# Reading an antibody interface, residue by residue

The target is the C-deglycosylation enzyme beta subunit from Micrococcales, or possibly one domain of it: MLASQIIEPGTLVATNDRVSVSVRMPWYRSLPLSSLTGIALSIDGVDVPRESITWKTTDGGSYLLDELAPRHDKWWFVLDSARIEGDLPDLPHGTEYEVHVHIGLHIPYLPVGEGFITIEEQDKKTMEMQMAL

The starting binder is an antibody Fv: VH: QVQLVQSGAEVKKPGSSVKVSCKASGYINKYSLAHWVRQAPGQGLEWMGWILKKFDLTQYNEKFKGRVTITADKSTSTAYMELSSLRSEDTAVYYCARVEGDIPYWGQGTTVTVSS VL: DIQMTQSPSSLSASVGDRVTITCKASQNVAFMLAWYQQKPGKAPKSLISSASNLDSGVPSRFSGSGSGTDFTLTISSLQPEDFATYFCQQDWTFVWTFGQGTKVEIK

Backbone model:
């Protein structure tokens, strides 16, 4: 099975009862943040509450998931990583965890019948929890 | 690094069909679209259509009125464009193109000459 | 369809000149605009993607700017190998449309 390249290895961080990981674009080109749907994060099978999840862009932007739909003006570039961060009780560093990310994308201008395609992508990677320095 | 290699030049009579191939090498995103574009002598670039093989979706330029068919073979990473009911106005260089990581990649072109 | 209009359709310039080509879209295409160079008998060569991103192996004298409807390709100091035709192209709607081209000729 060819592994997905969504989760960036070595980017799992926990601090102040929040966990975060870096993700790369699974689509072939850059998309606006308004395209993002179905975002989920879990660590060793423990779901990060959806309402706590923020999407962080390299320019310093931070968006709750419910804030993404109108953001046609902000983009997730194919060359940039984004961070998914949310609530989880602090976990020990130096131990490996299985990170599971789910990302849904509405693809604008790709008509399918009377609507537009939504793609659903997942990735799982085991990695060490890094120190937040 | 995507490379697109197209089939060789063709000379066709009016009323016949031509099928041009485009083989991709290098990494191709599973959602990649293959586009076909043509250029008549001394003219600009004219988009013909695309295929997204993952979902078996196509879209064609209405100018061709059902004369164009675009297909793909995932196992060989090859896209095909077939143009039927050829006319002398269809004499052009035919290109395939793909976008990967926001970067467009083009095949070398296939010259199709339609003459009696 | 989104119409792409280039200016000028042709120009004459000398080696070392600064050359500016503009491209206007009939609708907002955000930054989904590419610039190509084409020499006779050759496929288009990608220079700029996403309006301003210089493609790998393209000399730094090429630059792109703009977003929305108004875009510019600039060659800061024209070289002998830059005499070619240049096209803009939008990829916003997946129905690709191209500018009519700008021929850059030696003076």

The site comprises target loops around P26–S30, W75–L79 and I107–I117, plus the strand residues I119 and E121. Binder residues carry HC or LC, for heavy or light chain; unprefixed residues are the target's. Numbering runs sequentially along each chain.

All structures and binding effects here are model predictions, not experimental findings. Each step modifies the best design so far, called the reference, and is compared with it.

## The Y28 loop and the E121 strand

What do HC V99I and HC D102Y do to predicted affinity? They lower it sharply. Isoleucine rests against Y28 as valine does. The aspartate, however, packs on R29 and V78 and hydrogen-bonds to S30, whereas tyrosine reaches only V78 and L79. The backbone bond from HC G101 to Y28 also disappears, suggesting that the larger side chains unseat this heavy-chain loop.

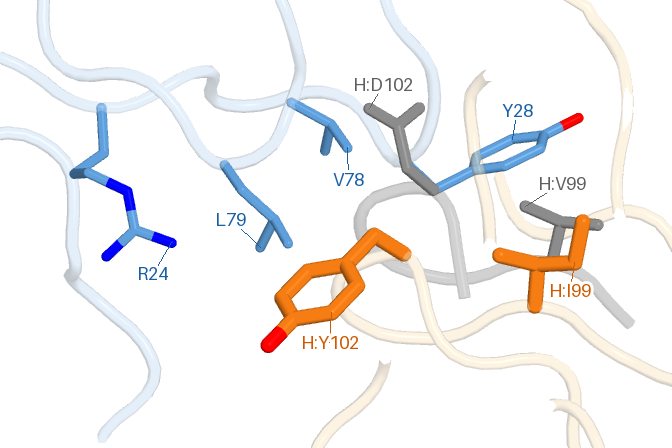
HC D102Y and HC V99I near R24, Y28, V78 and L79, with the old binder laid onto the new pose; old side chains are gray, new ones orange and target residues blue. Here and below, any dashes link polar atoms that lie close in one sampled model; the text follows the consensus of the predictions, so the two can differ.

Is predicted binding weaker or stronger after HC G101T and LC F31W? Neither; it is essentially the same, so the reference stays. Threonine keeps the backbone bond to Y28 and adds packing on V78 and L79, while tryptophan covers W75 and F77 as phenylalanine does. LC W92 loses its hydrogen bond to Y109, perhaps offsetting any gain.

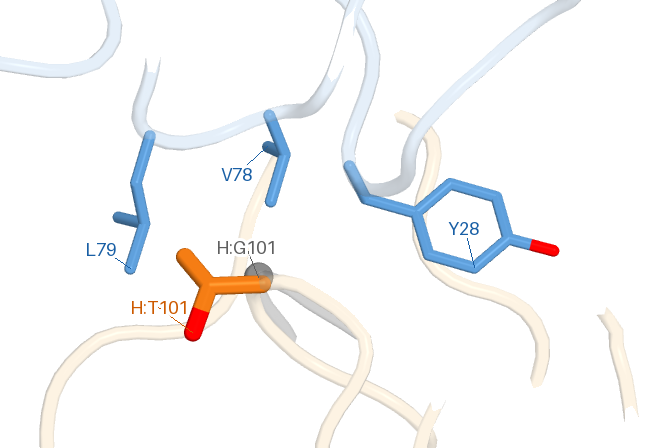
HC G101T with Y28, V78 and L79.

Is the variant with HC Y31R and HC V99L worth pursuing? No, it is predicted to bind much worse. The tyrosine lies against W27, I119 and E121 and hydrogen-bonds to E121. Arginine keeps W27 and forms a salt bridge with E121, but leaves I119, and HC K30 loses its own bridge. Leucine still meets Y28. The new charge pair may be poor compensation for the ring.

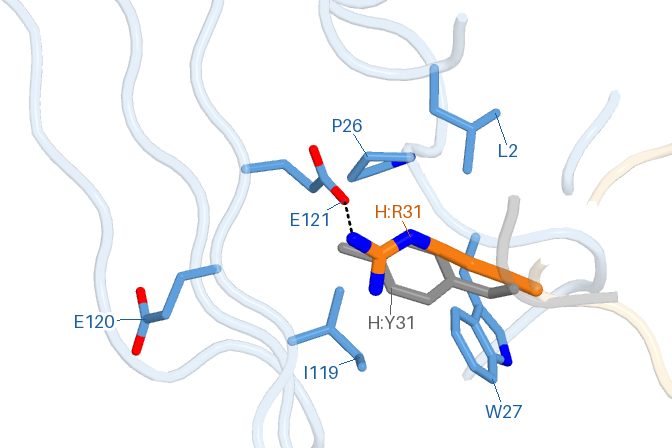
HC Y31R with W27, I119, E121 and their neighbors.

What happens to predicted affinity with HC Y31K and HC D102L? It falls steeply. The complex cannot be modelled reliably, so the new contacts are unknown. Removing the ring beside W27 and the polar partner of S30 together plausibly costs too much anchoring.

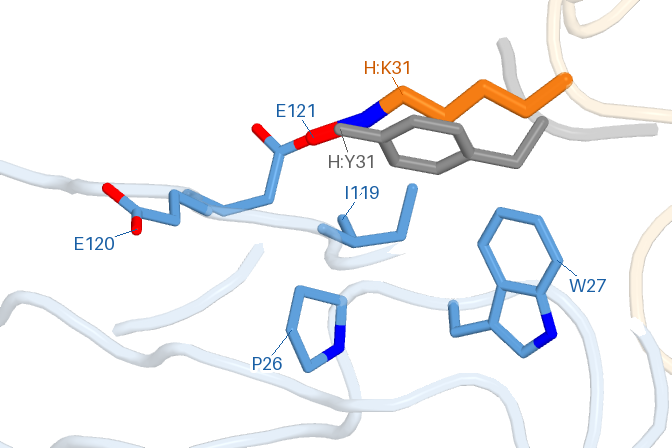
HC Y31K with P26, W27 and I119–E121.

## Around R29, W75 and the neighboring surfaces

Does modelled binding weaken or strengthen after HC G101L, LC A30G and LC W92Y? It strengthens, and this becomes the reference. Leucine preserves the backbone bond to Y28 and puts a nonpolar side chain against V78 and L79. LC position 30 only grazes W75 either way. Tyrosine retains the backbone bond to R29 and the packing on W75 and Y109, though not the hydrogen bond to Y109. Covering hydrophobic surface is a plausible benefit, but the earlier threonine variant reaches the same patch without gain, and no replacement is tested alone.

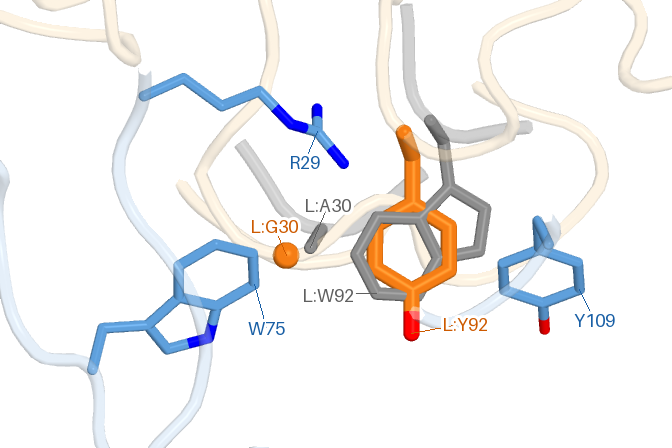
LC W92Y and LC A30G with R29, W75 and Y109.

Is adding HC E100W, HC D102H and LC M32D worthwhile? No, predicted binding is far poorer, and no dependable pose emerges. The glutamate only brushes Y28, but the aspartate is closely engaged with Y28–S30, and the methionine packs on R29 and W75. Added bulk and a charge beside W75 could both be disruptive.

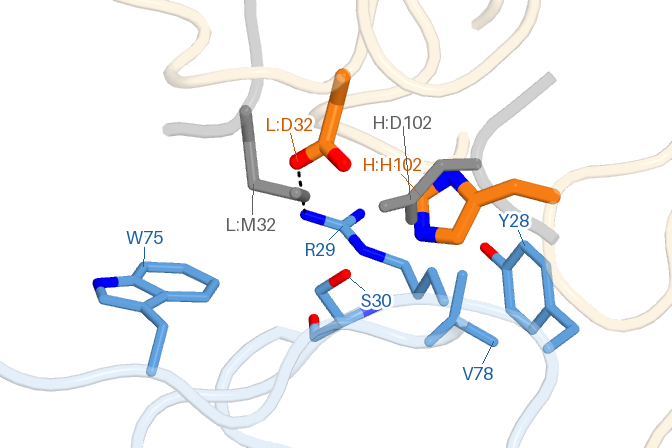
HC D102H and LC M32D with Y28–S30, W75 and V78.

How do HC L101I and LC F94W affect predicted affinity? They lower it. Isoleucine reproduces leucine's contacts. Tryptophan keeps I107 and L110 and gains W27 and a hydrogen bond to Y28, but gives up R29 and Y109. The larger ring may fit less well, although isoleucine's different branching could also matter.

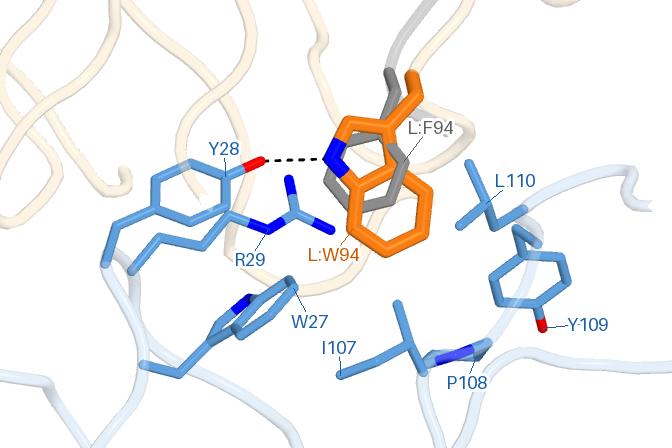
LC F94W with W27–R29 and I107–L110.

Is binding expected to be weaker or stronger after HC D102Y and LC S50L? Much weaker. The serine has no lasting target contact, and the variant yields no trustworthy pose to inspect. Suspicion falls on the aspartate's replacement, which this step shares with the first.

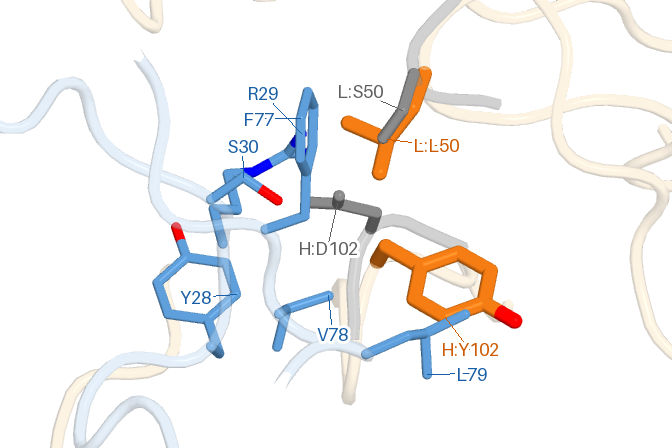
HC D102Y and LC S50L with Y28–S30 and F77–L79.

Is the combination of HC S32N, LC Y92P and LC T93K worth keeping? No, it is predicted to bind worse. Asparagine loses serine's faint touch on Y28. Proline gives up tyrosine's packing on W75 and its backbone bond to R29, and both new LC residues merely skim Y109. HC D102 gains a salt bridge with R29, apparently too little to compensate.

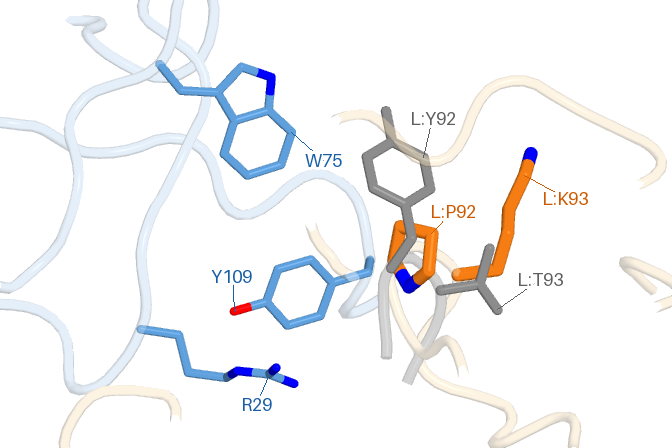
LC Y92P and LC T93K with R29, W75 and Y109.

What do HC K30R, HC Y31K and HC L101I do to computed affinity? They reduce it greatly. Arginine loses HC K30's salt bridge with E121. The new lysine takes up that pairing and touches W27, but lacks tyrosine's packing on I119 and E121. Isoleucine again matches leucine's contacts. As with HC Y31R, charge seems no substitute for an aromatic surface.

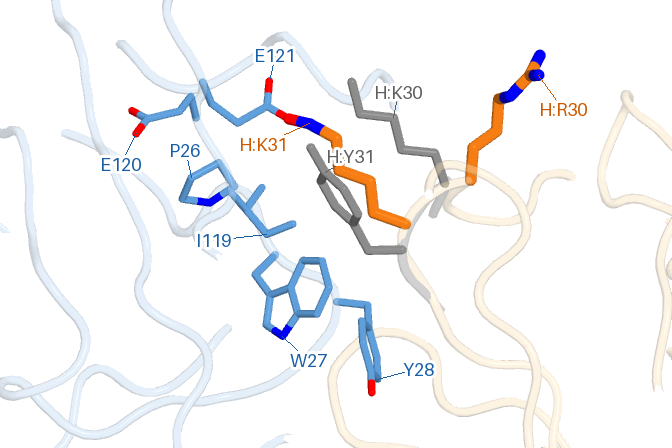
HC Y31K and HC K30R with P26–Y28 and I119–E121.

## Around L110 and across the rim

Is predicted binding weaker or stronger after HC W50F and LC N53R? Stronger, and this is the new reference. Phenylalanine keeps tryptophan's contact with L110, while HC L57 now reaches L110 and LC F94 reaches W27. Arginine packs on L79, where asparagine makes no steady contact. The smaller ring may let its neighbors settle closer, and arginine's long carbon chain may cover L79; their contributions cannot be separated.

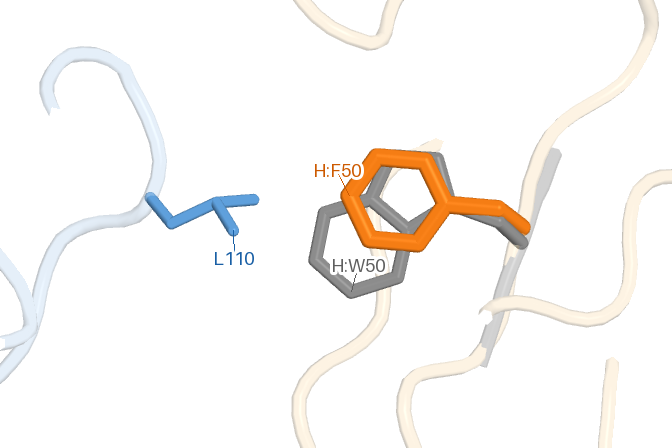
HC W50F beside L110.

Does the variant with HC F50S, HC L52Y and LC F31V merit pursuit? No, its modelled binding is worse. Serine loses L110, although tyrosine packs on W27 and L110 where leucine is marginal. Valine still meets W75 and F77. LC Y92 loses Y109, and LC F94 loses W27 and R29, suggesting that the neighboring packing loosens.

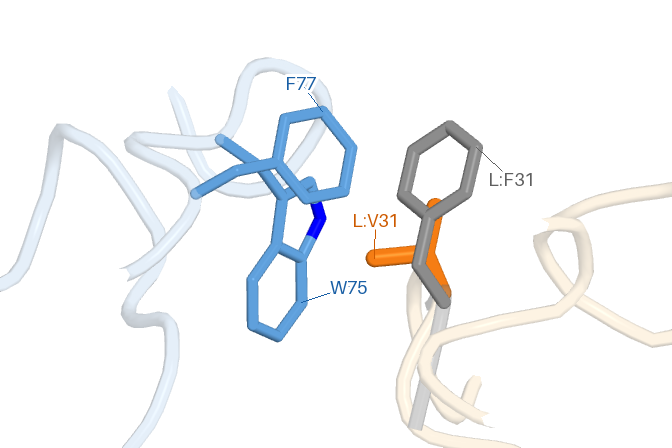
LC F31V with W75 and F77.

What is the predicted effect of HC N29Y, HC L101Q and LC F94V on affinity? They leave it about unchanged, and the reference stands. Tyrosine keeps Y28, adds L2 and W27, and hydrogen-bonds to the backbone of P26 and W27. Glutamine keeps leucine's contacts and adds L2. Valine retains only Y109 and L110 from phenylalanine's broad footprint. Heavy-chain gains may balance light-chain losses.

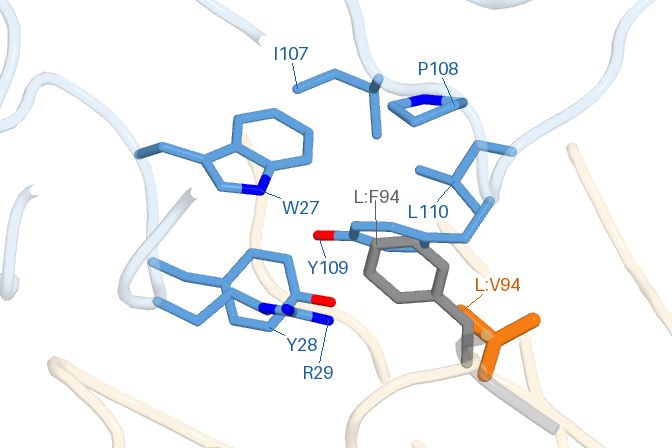
LC F94V with W27–R29 and I107–L110.

Does predicted binding fall or rise after HC F50Y and LC S50N? It falls. Tyrosine only grazes L110, though HC L52 now packs there, and LC F94 loses W27. Asparagine stays peripheral like serine, brushing S30 and now F77. The added hydroxyl may sit poorly in these nonpolar surroundings.

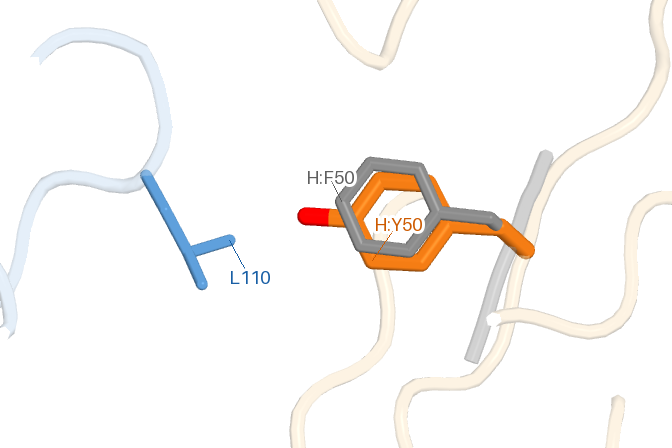
HC F50Y beside L110.

Are HC K30R, HC Y31F and HC D102S worth adopting? No, the variant is expected to bind far worse. Arginine keeps the E121 salt bridge this time. Phenylalanine keeps W27 and I119 but loses tyrosine's packing and hydrogen bond with E121. Serine preserves aspartate's hydrogen bonds to Y28 and S30, yet loses its packing on R29, S30 and V78. Even modest trimming may be costly at these positions.

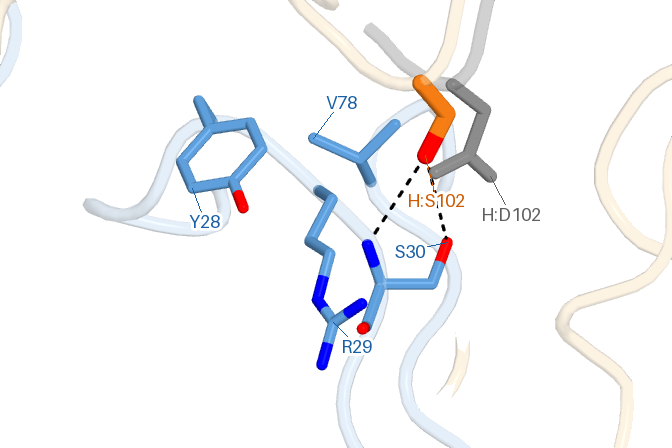
HC D102S with Y28–S30 and V78.

What do HC L52Y, HC F55Y and LC R53V do to modelled affinity? They lower it. HC Y52 packs on L110 and I117, which leucine only brushes. HC Y55 keeps I117 but trades I119 for V112, and valine loses arginine's contact with L79. Uncovering I119 and L79 may outweigh the added packing.

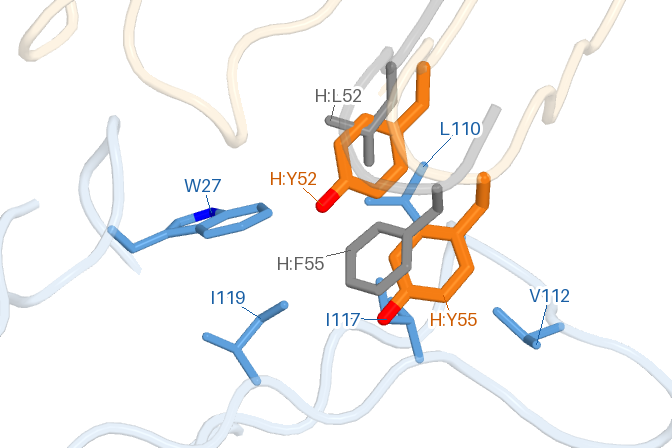
HC L52Y and HC F55Y with W27, L110, V112, I117 and I119.

Is predicted binding weaker or stronger after HC L33M, HC L57V and LC D91K? Weaker. Methionine meets Y28 as leucine does, but the shorter valine loses firm contact with L110. Lysine keeps the backbone bond to R29 while losing aspartate's salt bridge. Setting a positive charge near that arginine is probably unfavorable.

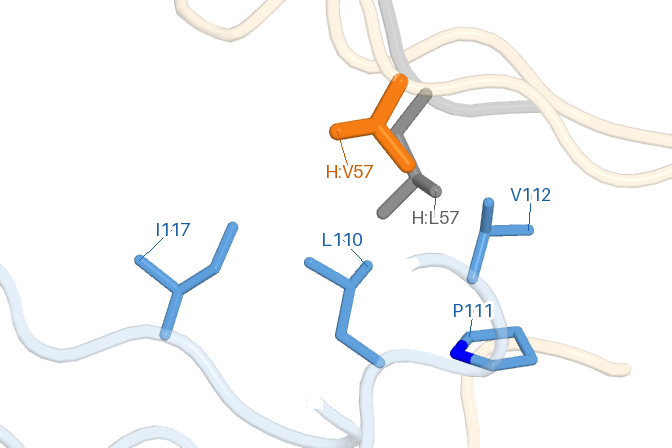
HC L57V with L110, P111, V112 and I117.

## What the target wants

The best design carries HC W50F, HC G101L, LC A30G, LC W92Y and LC N53R. Its interface is modelled confidently, and it is predicted to bind far better than the start.

Its sequence is: VH: QVQLVQSGAEVKKPGSSVKVSCKASGYINKYSLAHWVRQAPGQGLEWMGFILKKFDLTQYNEKFKGRVTITADKSTSTAYMELSSLRSEDTAVYYCARVELDIPYWGQGTTVTVSS VL: DIQMTQSPSSLSASVGDRVTITCKASQNVGFMLAWYQQKPGKAPKSLISSASRLDSGVPSRFSGSGSGTDFTLTISSLQPEDFATYFCQQDYTFVWTFGQGTKVEIK

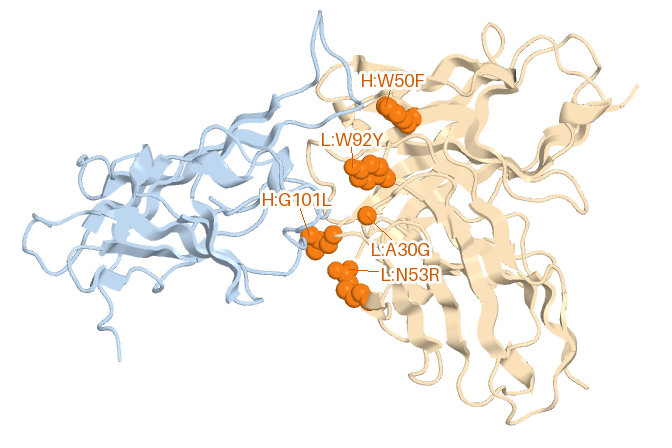
The final complex, with the target pale blue, the binder pale orange and side chains that differ from the start as orange spheres.

The predictions most strongly favor keeping HC D102 against Y28–S30 and HC Y31 across W27, I119 and E121. Every variant replacing either fares far worse, though always alongside other replacements. They also favor complementary charges, with LC D91 facing R29 and HC K30 facing E121.

Around these anchors, the favored design offers well-fitted, largely nonpolar surfaces. HC L33 and HC V99 meet Y28, HC F50 and HC L57 meet L110, and HC F55 covers I117 and I119. HC L101 covers V78 and L79, with LC R53 also reaching L79. LC F31, LC M32 and LC Y92 surround W75, while LC F94 spans W27–R29 and I107–L110. HC 101 and LC 31 appear relatively tolerant of other side chains.

The predictions argue against bulk at HC 102, a positive charge at HC 31 or LC 91, hydroxyl-bearing residues at HC 50, and proline at LC 92. They favor preserving the existing fit over adding a contact at its expense.